Side-chain substitutions in a minibinder against a YchJ family protein

The target is a YchJ family protein from an unclassified Glaciecola, possibly a single domain of it.

Target sequence: MNQPQNCPCGSQQTFKLCCEPFICGLQVPATAEQLMRSRYSAYATLAYQYIADTYAELPRATLDANTLAAHDKATQWKALEVLQAQGDTVSFKAYYLADGQYYCMHEISQFVKENGQWRYLKGEMQNGAGKLDIGRNSACPCNSGKKFKRCCASA

Starting binder sequence: MKRVDWGLPPQPDKKGDPVYIFYDEETKTLLLVLVYDDGTELEKEVKNVKNGKDLNKAIDEFLEEIDELER

The predicted pose of the binder on its target:
């Protein structure tokens, strides 16, 4: 049963109208940002084969769907904030819960075209990643405009 | 060694400090970096990481070593 819910990537569109067509193979991302958002949504919806298939050739040789699933199993992705997207480069913050503690992953990611299709090549982790100490009444890190207790904490 | 990642989320140790995972594809070397609250780091290089099983094994081993050090 399809649910009319917002896309995990934070675009303010429904999942069905935003990232799902890419993840299920009905459409191909036209930009590095679309690819990055769809890969985030794939993590959030446990679509690990899509993540594996959209790596550039070299990382794809190491990171298959089973490896990604095992690595991600303790992680609950909560929010994505795209800071800048230009050409083959996307800067973003991703917020996740692991072992009862919230974290931020801040990365500048580089993408490449292989046979005319965008692929994730590599990233550079930025300062400020790590543990988050978020009060329940603080603004949610997803920038929804809601307090943390009424947004990502209530997931 | 360059600190390049492939989008894997940092893994917490038992105390909640993040272990960052970097990979150098040219040398097939994994760099694992524990970062404490004060910004100090504990690093481990693992050579000949050729596949996902090697990668996950190396991460699990480092987390166990950290646990032993922090008892």
């Amino acid at each position: 049963m399809n649910q009319p819910q917002n896309c995990p990537c934070g675009s303010q569109q429904t999942f069905k109208l935003c990232c799902e067509p890419f993840i299920c193979g009905l459409q191909v991302p036209a930009t590095a940002e679309q690819l990055m958002r769809s890969r985030y949504s794939a993590y959030a919806t446990l679509a690990y084969q899509y993540i594996a298939d959209t790596y550039a050739e070299l990382p794809r040789a190491t990171l298959d769907a089973n490896t990604l699933a095992a690595h991600d199993k303790a992680t609950q992705w909560k929010a994505l904030e795209v800071l800048q997207a230009q050409g083959d480069t996307v800067s973003f913050k991703a917020y996740y819960l692991a072992d009862g503690q919230y974290y931020c992953m801040h990365e500048i990611s580089q993408f490449v075209k292989e046979n005319g299709q965008w692929r994730y090549l590599k990233g550079e982790m930025q300062n400020g990643a790590g543990k988050l100490d978020i009060g329940r009444n603080s603004a949610c890190p997803c920038n929804s405009g809601k307090k943390f207790k009424r947004c990502c904490a209530s997931a | 060694m360059k600190r390049v990642d492939w989008g894997l989320p940092p893994q917490p140790d038992k105390k909640g400090d993040p272990v960052y995972i970097f990979y150098d594809e040219e040398t097939k070397t994994l760099l694992l970096v524990l970062v404490y609250d004060d910004g100090t780091e504990l690093e481990k290089e693992v050579k000949n990481v050729k596949n996902g099983k090697d990668l996950n094994k190396a991460i699990d081993e480092f987390l166990e070593e950290i646990d032993e050090l922090e008892r």

All structures and binding effects described here are computed predictions, and none has been measured.

The first variant carries D5Y, and its predicted affinity stands below that of the starting design, which remains the current lead. In a binder loop, Asp5 lies close to the like charge of target Glu107. Tyrosine removes that repulsion and rests against target Met105 and Met125, but the backbone hydrogen bond from this position to target Tyr120 disappears. The ring may be too bulky for the loop to sit as before.

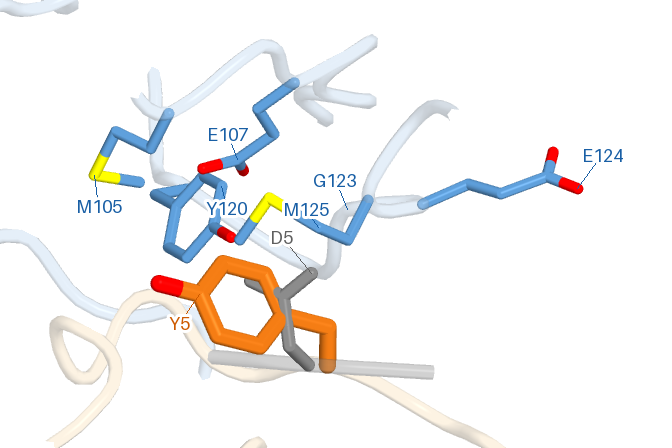
D5Y near target Met105, Glu107 and Tyr120, with the old side chain in gray, the new one in orange and target residues in blue. In every panel, a dashed line is a polar contact in that particular model; the discussion ignores those that don't recur across predictions.

The G7R and K53S form of the binder is predicted to grip the target less tightly. Arg7 reaches target Pro59, Leu121 and Lys122, but the loop's backbone hydrogen bonds from positions 5 and 7 to target Tyr120 are both lost. In the binder's helix, Ser53 gives up a faint contact with target Thr67. The disturbed loop is the likelier cause, although the two substitutions are not tested separately.

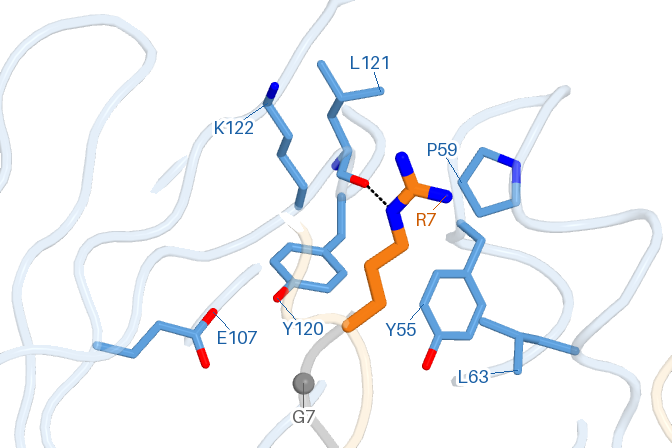
G7R with target Tyr55, Pro59, Tyr120, Leu121 and Lys122.

For E25F, the prediction is no real difference in affinity. Glu25, in another binder loop, lies against target Leu58, and phenylalanine extends the contact to Pro59, Thr62 and Leu63 of the target. A ring suits this largely nonpolar patch, but binder Trp6 already covers much of it and now loses touch with Thr62. The changes may offset each other, and the lead is unchanged.

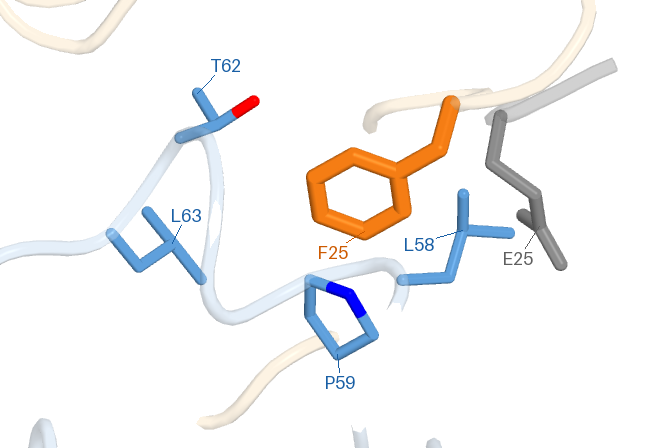
E25F with target Leu58, Pro59, Thr62 and Leu63.

Predicted affinity after V4I is about level with that of the current lead. Valine and isoleucine are both branched and nonpolar, and at this binder loop position both lean on target Lys122. The extra carbon finds no new partner, and the substitution is not kept.

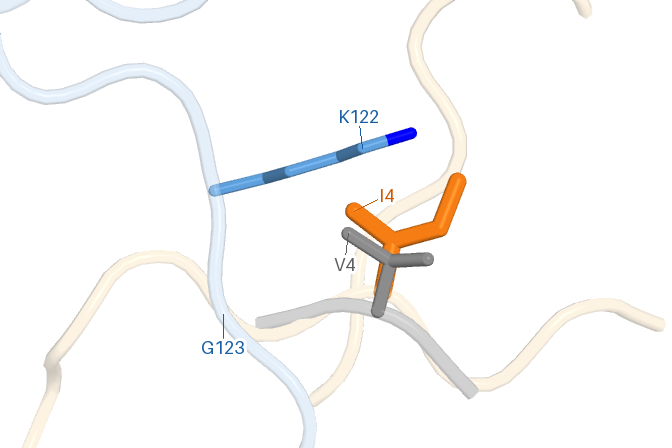
V4I beside target Lys122 and Gly123.

With K15I and F22K, the binder is expected to hold the target far less tightly. In the lead, binder Lys15 only grazes target Lys131, and binder Phe22 only grazes target Met125. The variant cannot be placed reliably on the target, and such light contacts do not explain why. One possibility is that a charge in place of the strand residue Phe22 unsettles the binder's own fold.

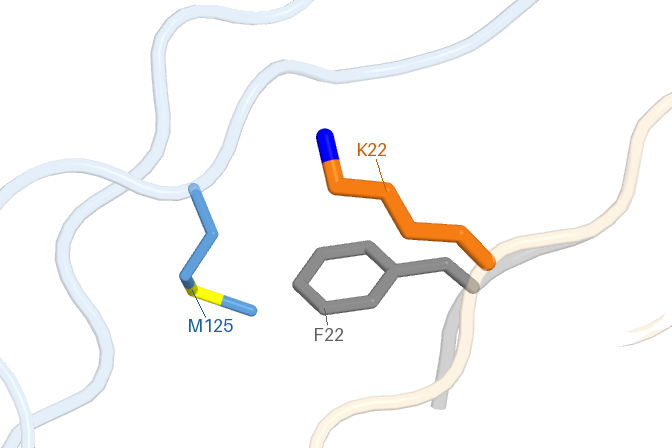
F22K near target Met125, with the variant overlaid on the earlier design's pose.

V4Y with P12Y probably brings a loss in affinity, according to the model. Binder Tyr4 still meets target Lys122. In the binder's first strand, Pro12 sits against target Ala98, Asp99 and Tyr103, and tyrosine trades Asp99 for Tyr96. Between the two sites, backbone hydrogen bonds from binder Gly7 to target Tyr120 and from binder Pro9 to target His71 vanish. Either ring could be pushing this stretch out of position.

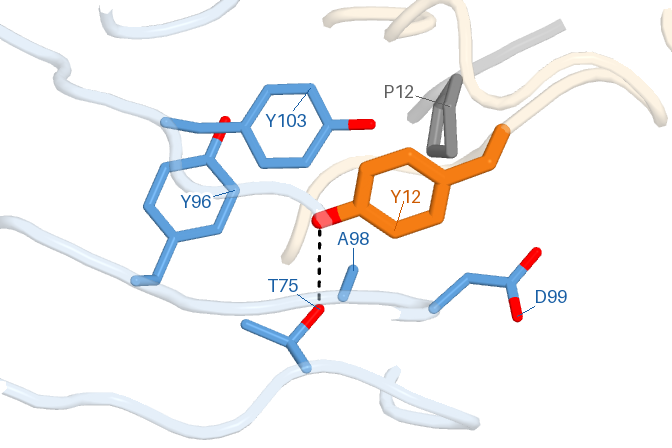
P12Y with target Tyr96, Ala98, Asp99 and Tyr103.

After G16L and Y20W, computed affinity falls far below that of the current lead. Both positions belong to the binder's second strand. The Gly16 backbone hydrogen-bonds to target Tyr103, while Tyr20 rests on target Met125 and Ala129 and hydrogen-bonds to the Ala129 backbone. No dependable complex emerges for the variant. Both replacements add bulk, and leucine also disfavors backbone angles open to glycine, so either could be responsible.

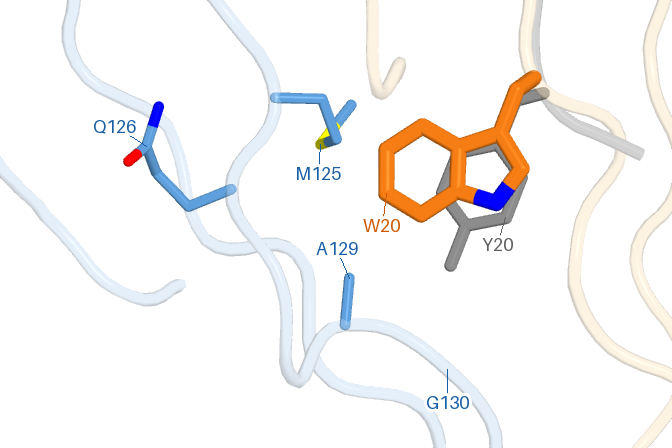
Y20W near target Met125, Ala129 and Gly130, with the variant overlaid on the earlier design's pose.

The binder bearing Q11D and Y20R is predicted to grip much more weakly. In the lead, binder Gln11 hydrogen-bonds to both the side chain and the backbone of target His71. Aspartate is shorter and lacks the amide donor, while binder Arg20 would bring a charge to the nonpolar target residues Met125 and Ala129. These explanations are inferences, since the variant's position on the target is uncertain.

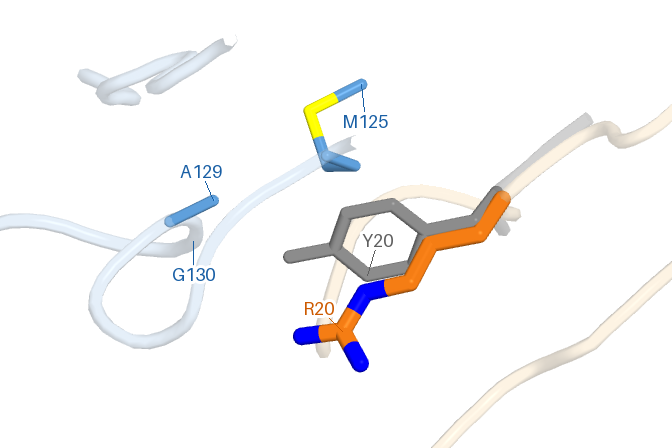
Y20R near target Met125, Ala129 and Gly130, with the variant overlaid on the earlier design's pose.

For P18L with Y20E, the likely result is a large loss in predicted affinity. Binder Pro18 merely brushes target Gly130, though its ring may help shape the strand. Glutamate at binder position 20 replaces an aromatic face with a carboxylate, a poor partner for target Met125. Again no trustworthy binding arrangement is found, and the two effects cannot be separated.

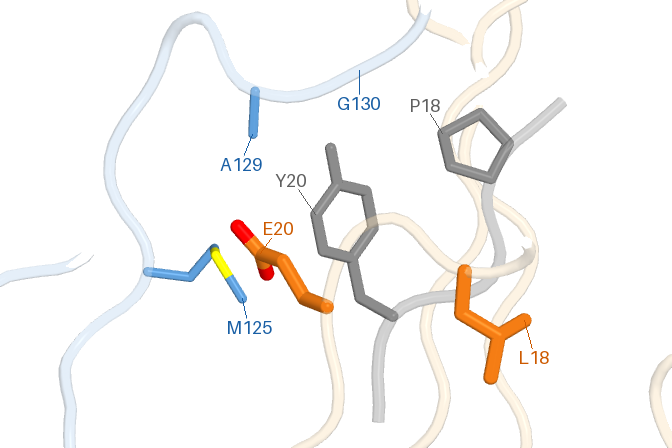
Y20E and P18L near target Met125, Ala129 and Gly130, with the variant overlaid on the earlier design's pose.

Modelled affinity after R3Q and V4K is lower than that of the current lead. Binder position 3 loses its slight contact with target Gly123, and position 4 moves from target Lys122 to target Asp99 as the binder docks differently. A lysine might be repelled by Lys122 and drawn toward the aspartate, but the changed docking makes any single explanation tentative.

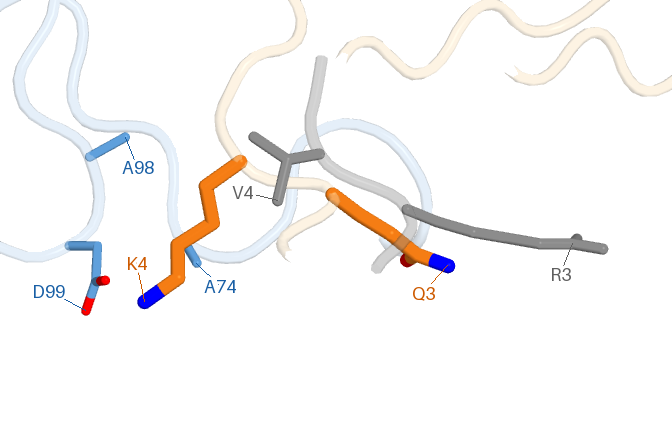
V4K and R3Q near target Ala74, Ala98 and Asp99, with the old binder overlaid on the new pose.

The D37N and I59N form is expected to hold the target less firmly. Asp37, in a binder loop, forms a salt bridge with target Lys131, which neutral asparagine cannot maintain. Position 59, in the binder's helix, stays at the fringe of target His71, but binder Gln11 loses its hold on that histidine's side chain. The missing charge pair and the more polar helix residue could each contribute.

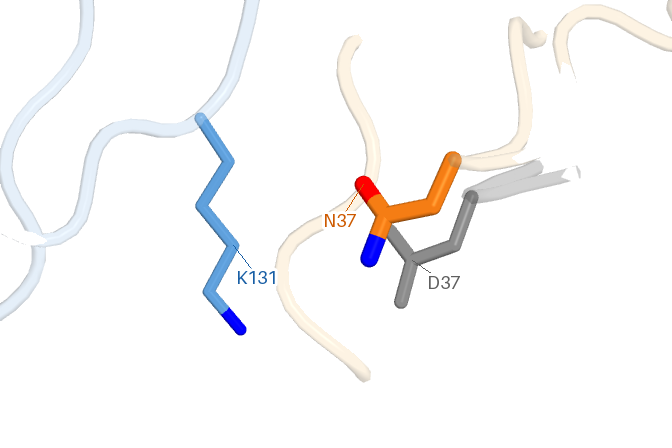
D37N beside target Lys131.

V35E probably makes no real difference to computed affinity. Val35, in the binder's third strand, has no consistent contact with the target, and the longer glutamate only just reaches target Ala129. The charge seems tolerated at this edge but gains nothing, so the starting design is still the lead.

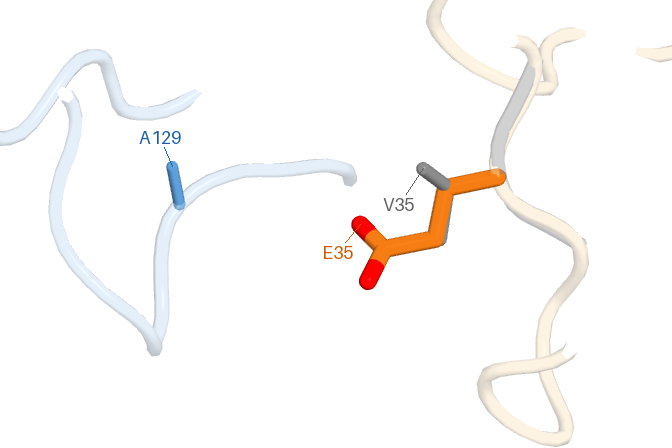
V35E beside target Ala129.

Predicted affinity after D5S and Y20F stands above that of the current lead. Binder Ser5 hydrogen-bonds to target Glu107, replacing a like-charge encounter, and unlike tyrosine it keeps the backbone bond to target Tyr120. Binder Phe20 loses the hydrogen bond to target Ala129 but still covers that residue and Met125, which suggests the hydroxyl is dispensable. Neither substitution can be credited alone, and both pass into the new lead.

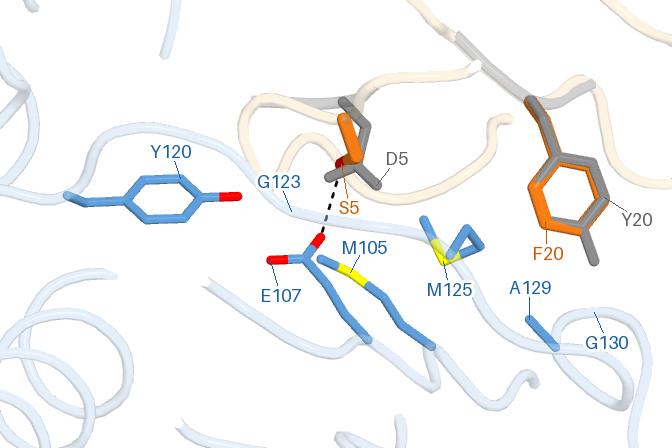
D5S and Y20F with target Glu107, Tyr120, Gly123, Met125 and Ala129.

The W6P form of this binder is predicted to grip the target more tightly. Binder Trp6 lies against target Pro59, Thr62, Leu63 and Lys122. Proline gives up all of that contact and retains only the backbone hydrogen bond to target Tyr55, while binder Tyr23 comes to rest on Thr62. The contacts alone do not account for the gain. Proline may stiffen the loop in a shape that suits binding. W6P is carried forward.

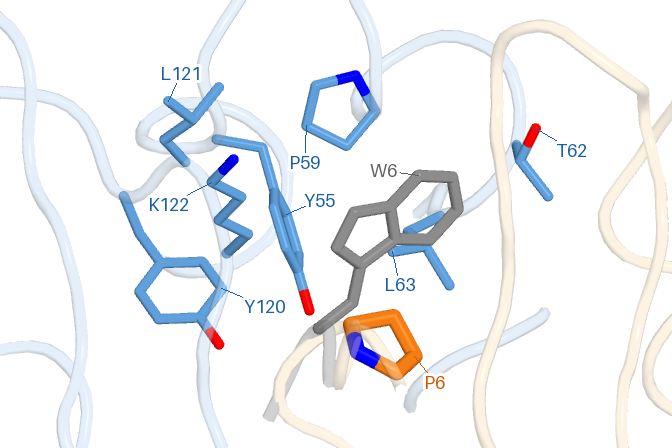
W6P with target Tyr55, Pro59, Thr62, Leu63 and Lys122.

P10M together with E25F reads as a probable gain in predicted affinity. In the binder loop, Met10 keeps proline's backbone hydrogen bond to target Tyr96 and its contact with target Met105, and its flexible side chain also meets Tyr96 and Gly130. Binder Phe25 exchanges a hydrogen bond to target Thr62 for contact with target Leu63, while staying on Leu58 and Pro59. E25F made little difference earlier, which might point to Met10, but the ring could matter more now that binder Trp6 is gone. Both join the lead.

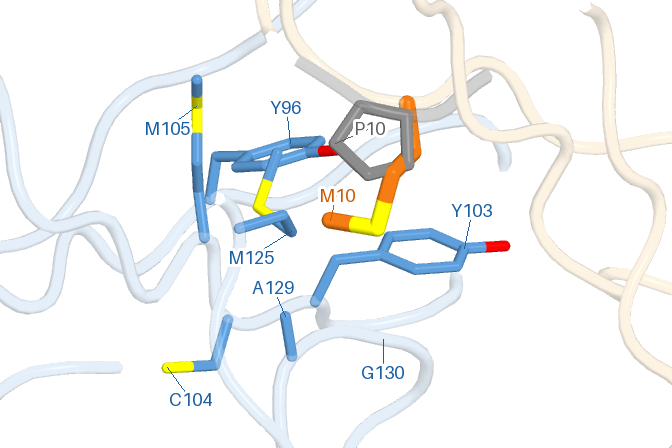
P10M with target Tyr96, Tyr103, Met105 and Gly130.

With S5W and P12F, expected affinity drops far below that of the current lead. The binder docks differently: Trp5 lies on target Met125, without serine's hydrogen bonds to target Glu107, Tyr120 and Gly123, and Phe12 leaves the surface around target Ala98 for Tyr55 and Pro59. Together with the earlier tyrosine variants, this suggests that large rings fit poorly at one or both binder positions.

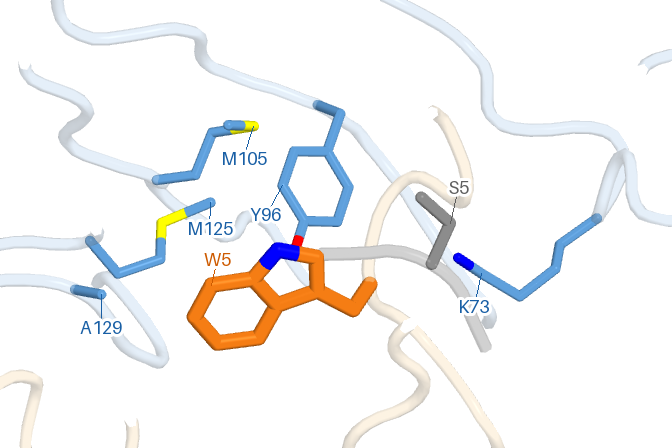
S5W near target Tyr96, Met105 and Met125, with the old binder overlaid on the new pose.

The V4I form of the current lead is predicted to grip about as tightly as the lead itself. Binder Ile4 touches target Lys122 just as valine does. The changes in the neighboring loop have apparently created no use for the extra carbon, and valine stays.

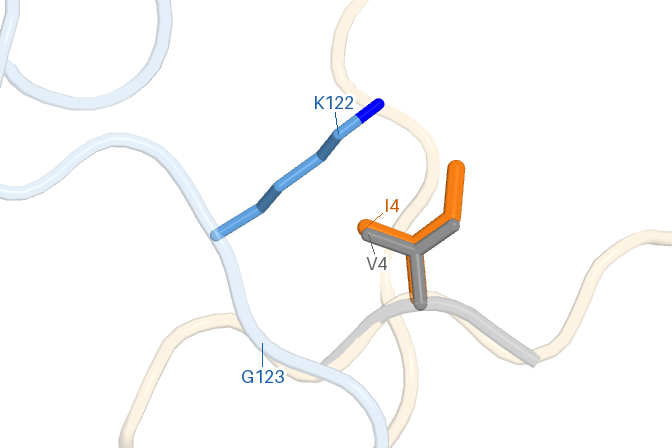
V4I beside target Lys122 and Gly123.

For G16F with F22L, the model points to a large loss in affinity. In the lead, the binder's Gly16 backbone bonds to target Tyr103 and its Phe22 rests on target Met125. The variant yields no credible placement. Both positions have appeared in earlier pairs with the same result, so the glycine, the ring or both may be needed. The lead stands.

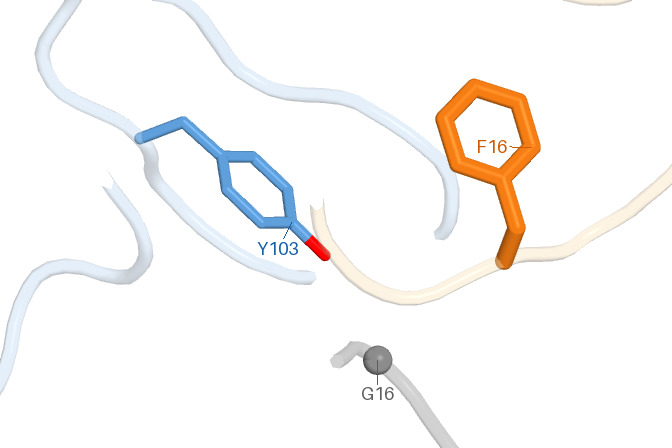
G16F near target Tyr103, with the variant overlaid on the earlier design's pose.

The best design overall carries D5S, W6P, P10M, Y20F and E25F. Its interface is modelled with confidence, and its predicted affinity is far above that of the starting design.

Final binder sequence: MKRVSPGLPMQPDKKGDPVFIFYDFETKTLLLVLVYDDGTELEKEVKNVKNGKDLNKAIDEFLEEIDELER

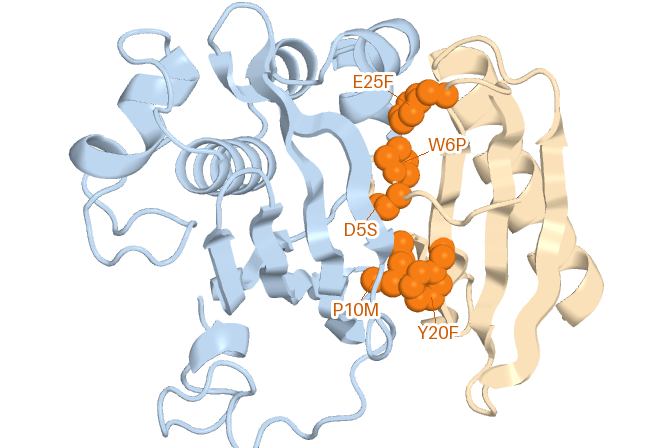
The whole final complex, with the target in pale blue, the binder in pale orange and side chains that differ from the start as orange spheres.

Against this target, the predictions favor a binder whose residues 5 to 10 present their backbone for hydrogen bonding to target Tyr43, Tyr55, His71, Tyr96, Tyr120 and Gly123. That loop does best with a small, uncharged hydrogen-bonding residue at position 5 beside target Glu107, proline at 6 and glycine at 7. Binder Leu8, Pro9 and Gln11 gather around target His71, and the compact Pro12 fits against target Ala98 and Tyr103.

The favored side chains elsewhere are largely nonpolar: methionine at binder position 10 by target Tyr96 and Met105, phenylalanines at 20 and 22 on target Met125, and phenylalanine at 25 by target Leu58, Pro59 and Leu63. Binder Asp17 and Asp37 supply negative charge for target Lys131, and binder Asp60 pairs with target Lys73.

The predictions argue against large rings at binder positions 5 and 12, bulk at 7 and 16, charge at 20 and 22, and removal of the charge at 37, although most of this evidence comes from paired substitutions. Throughout, preserving the loop's backbone hydrogen bonds appears to matter more than adding side-chain contact.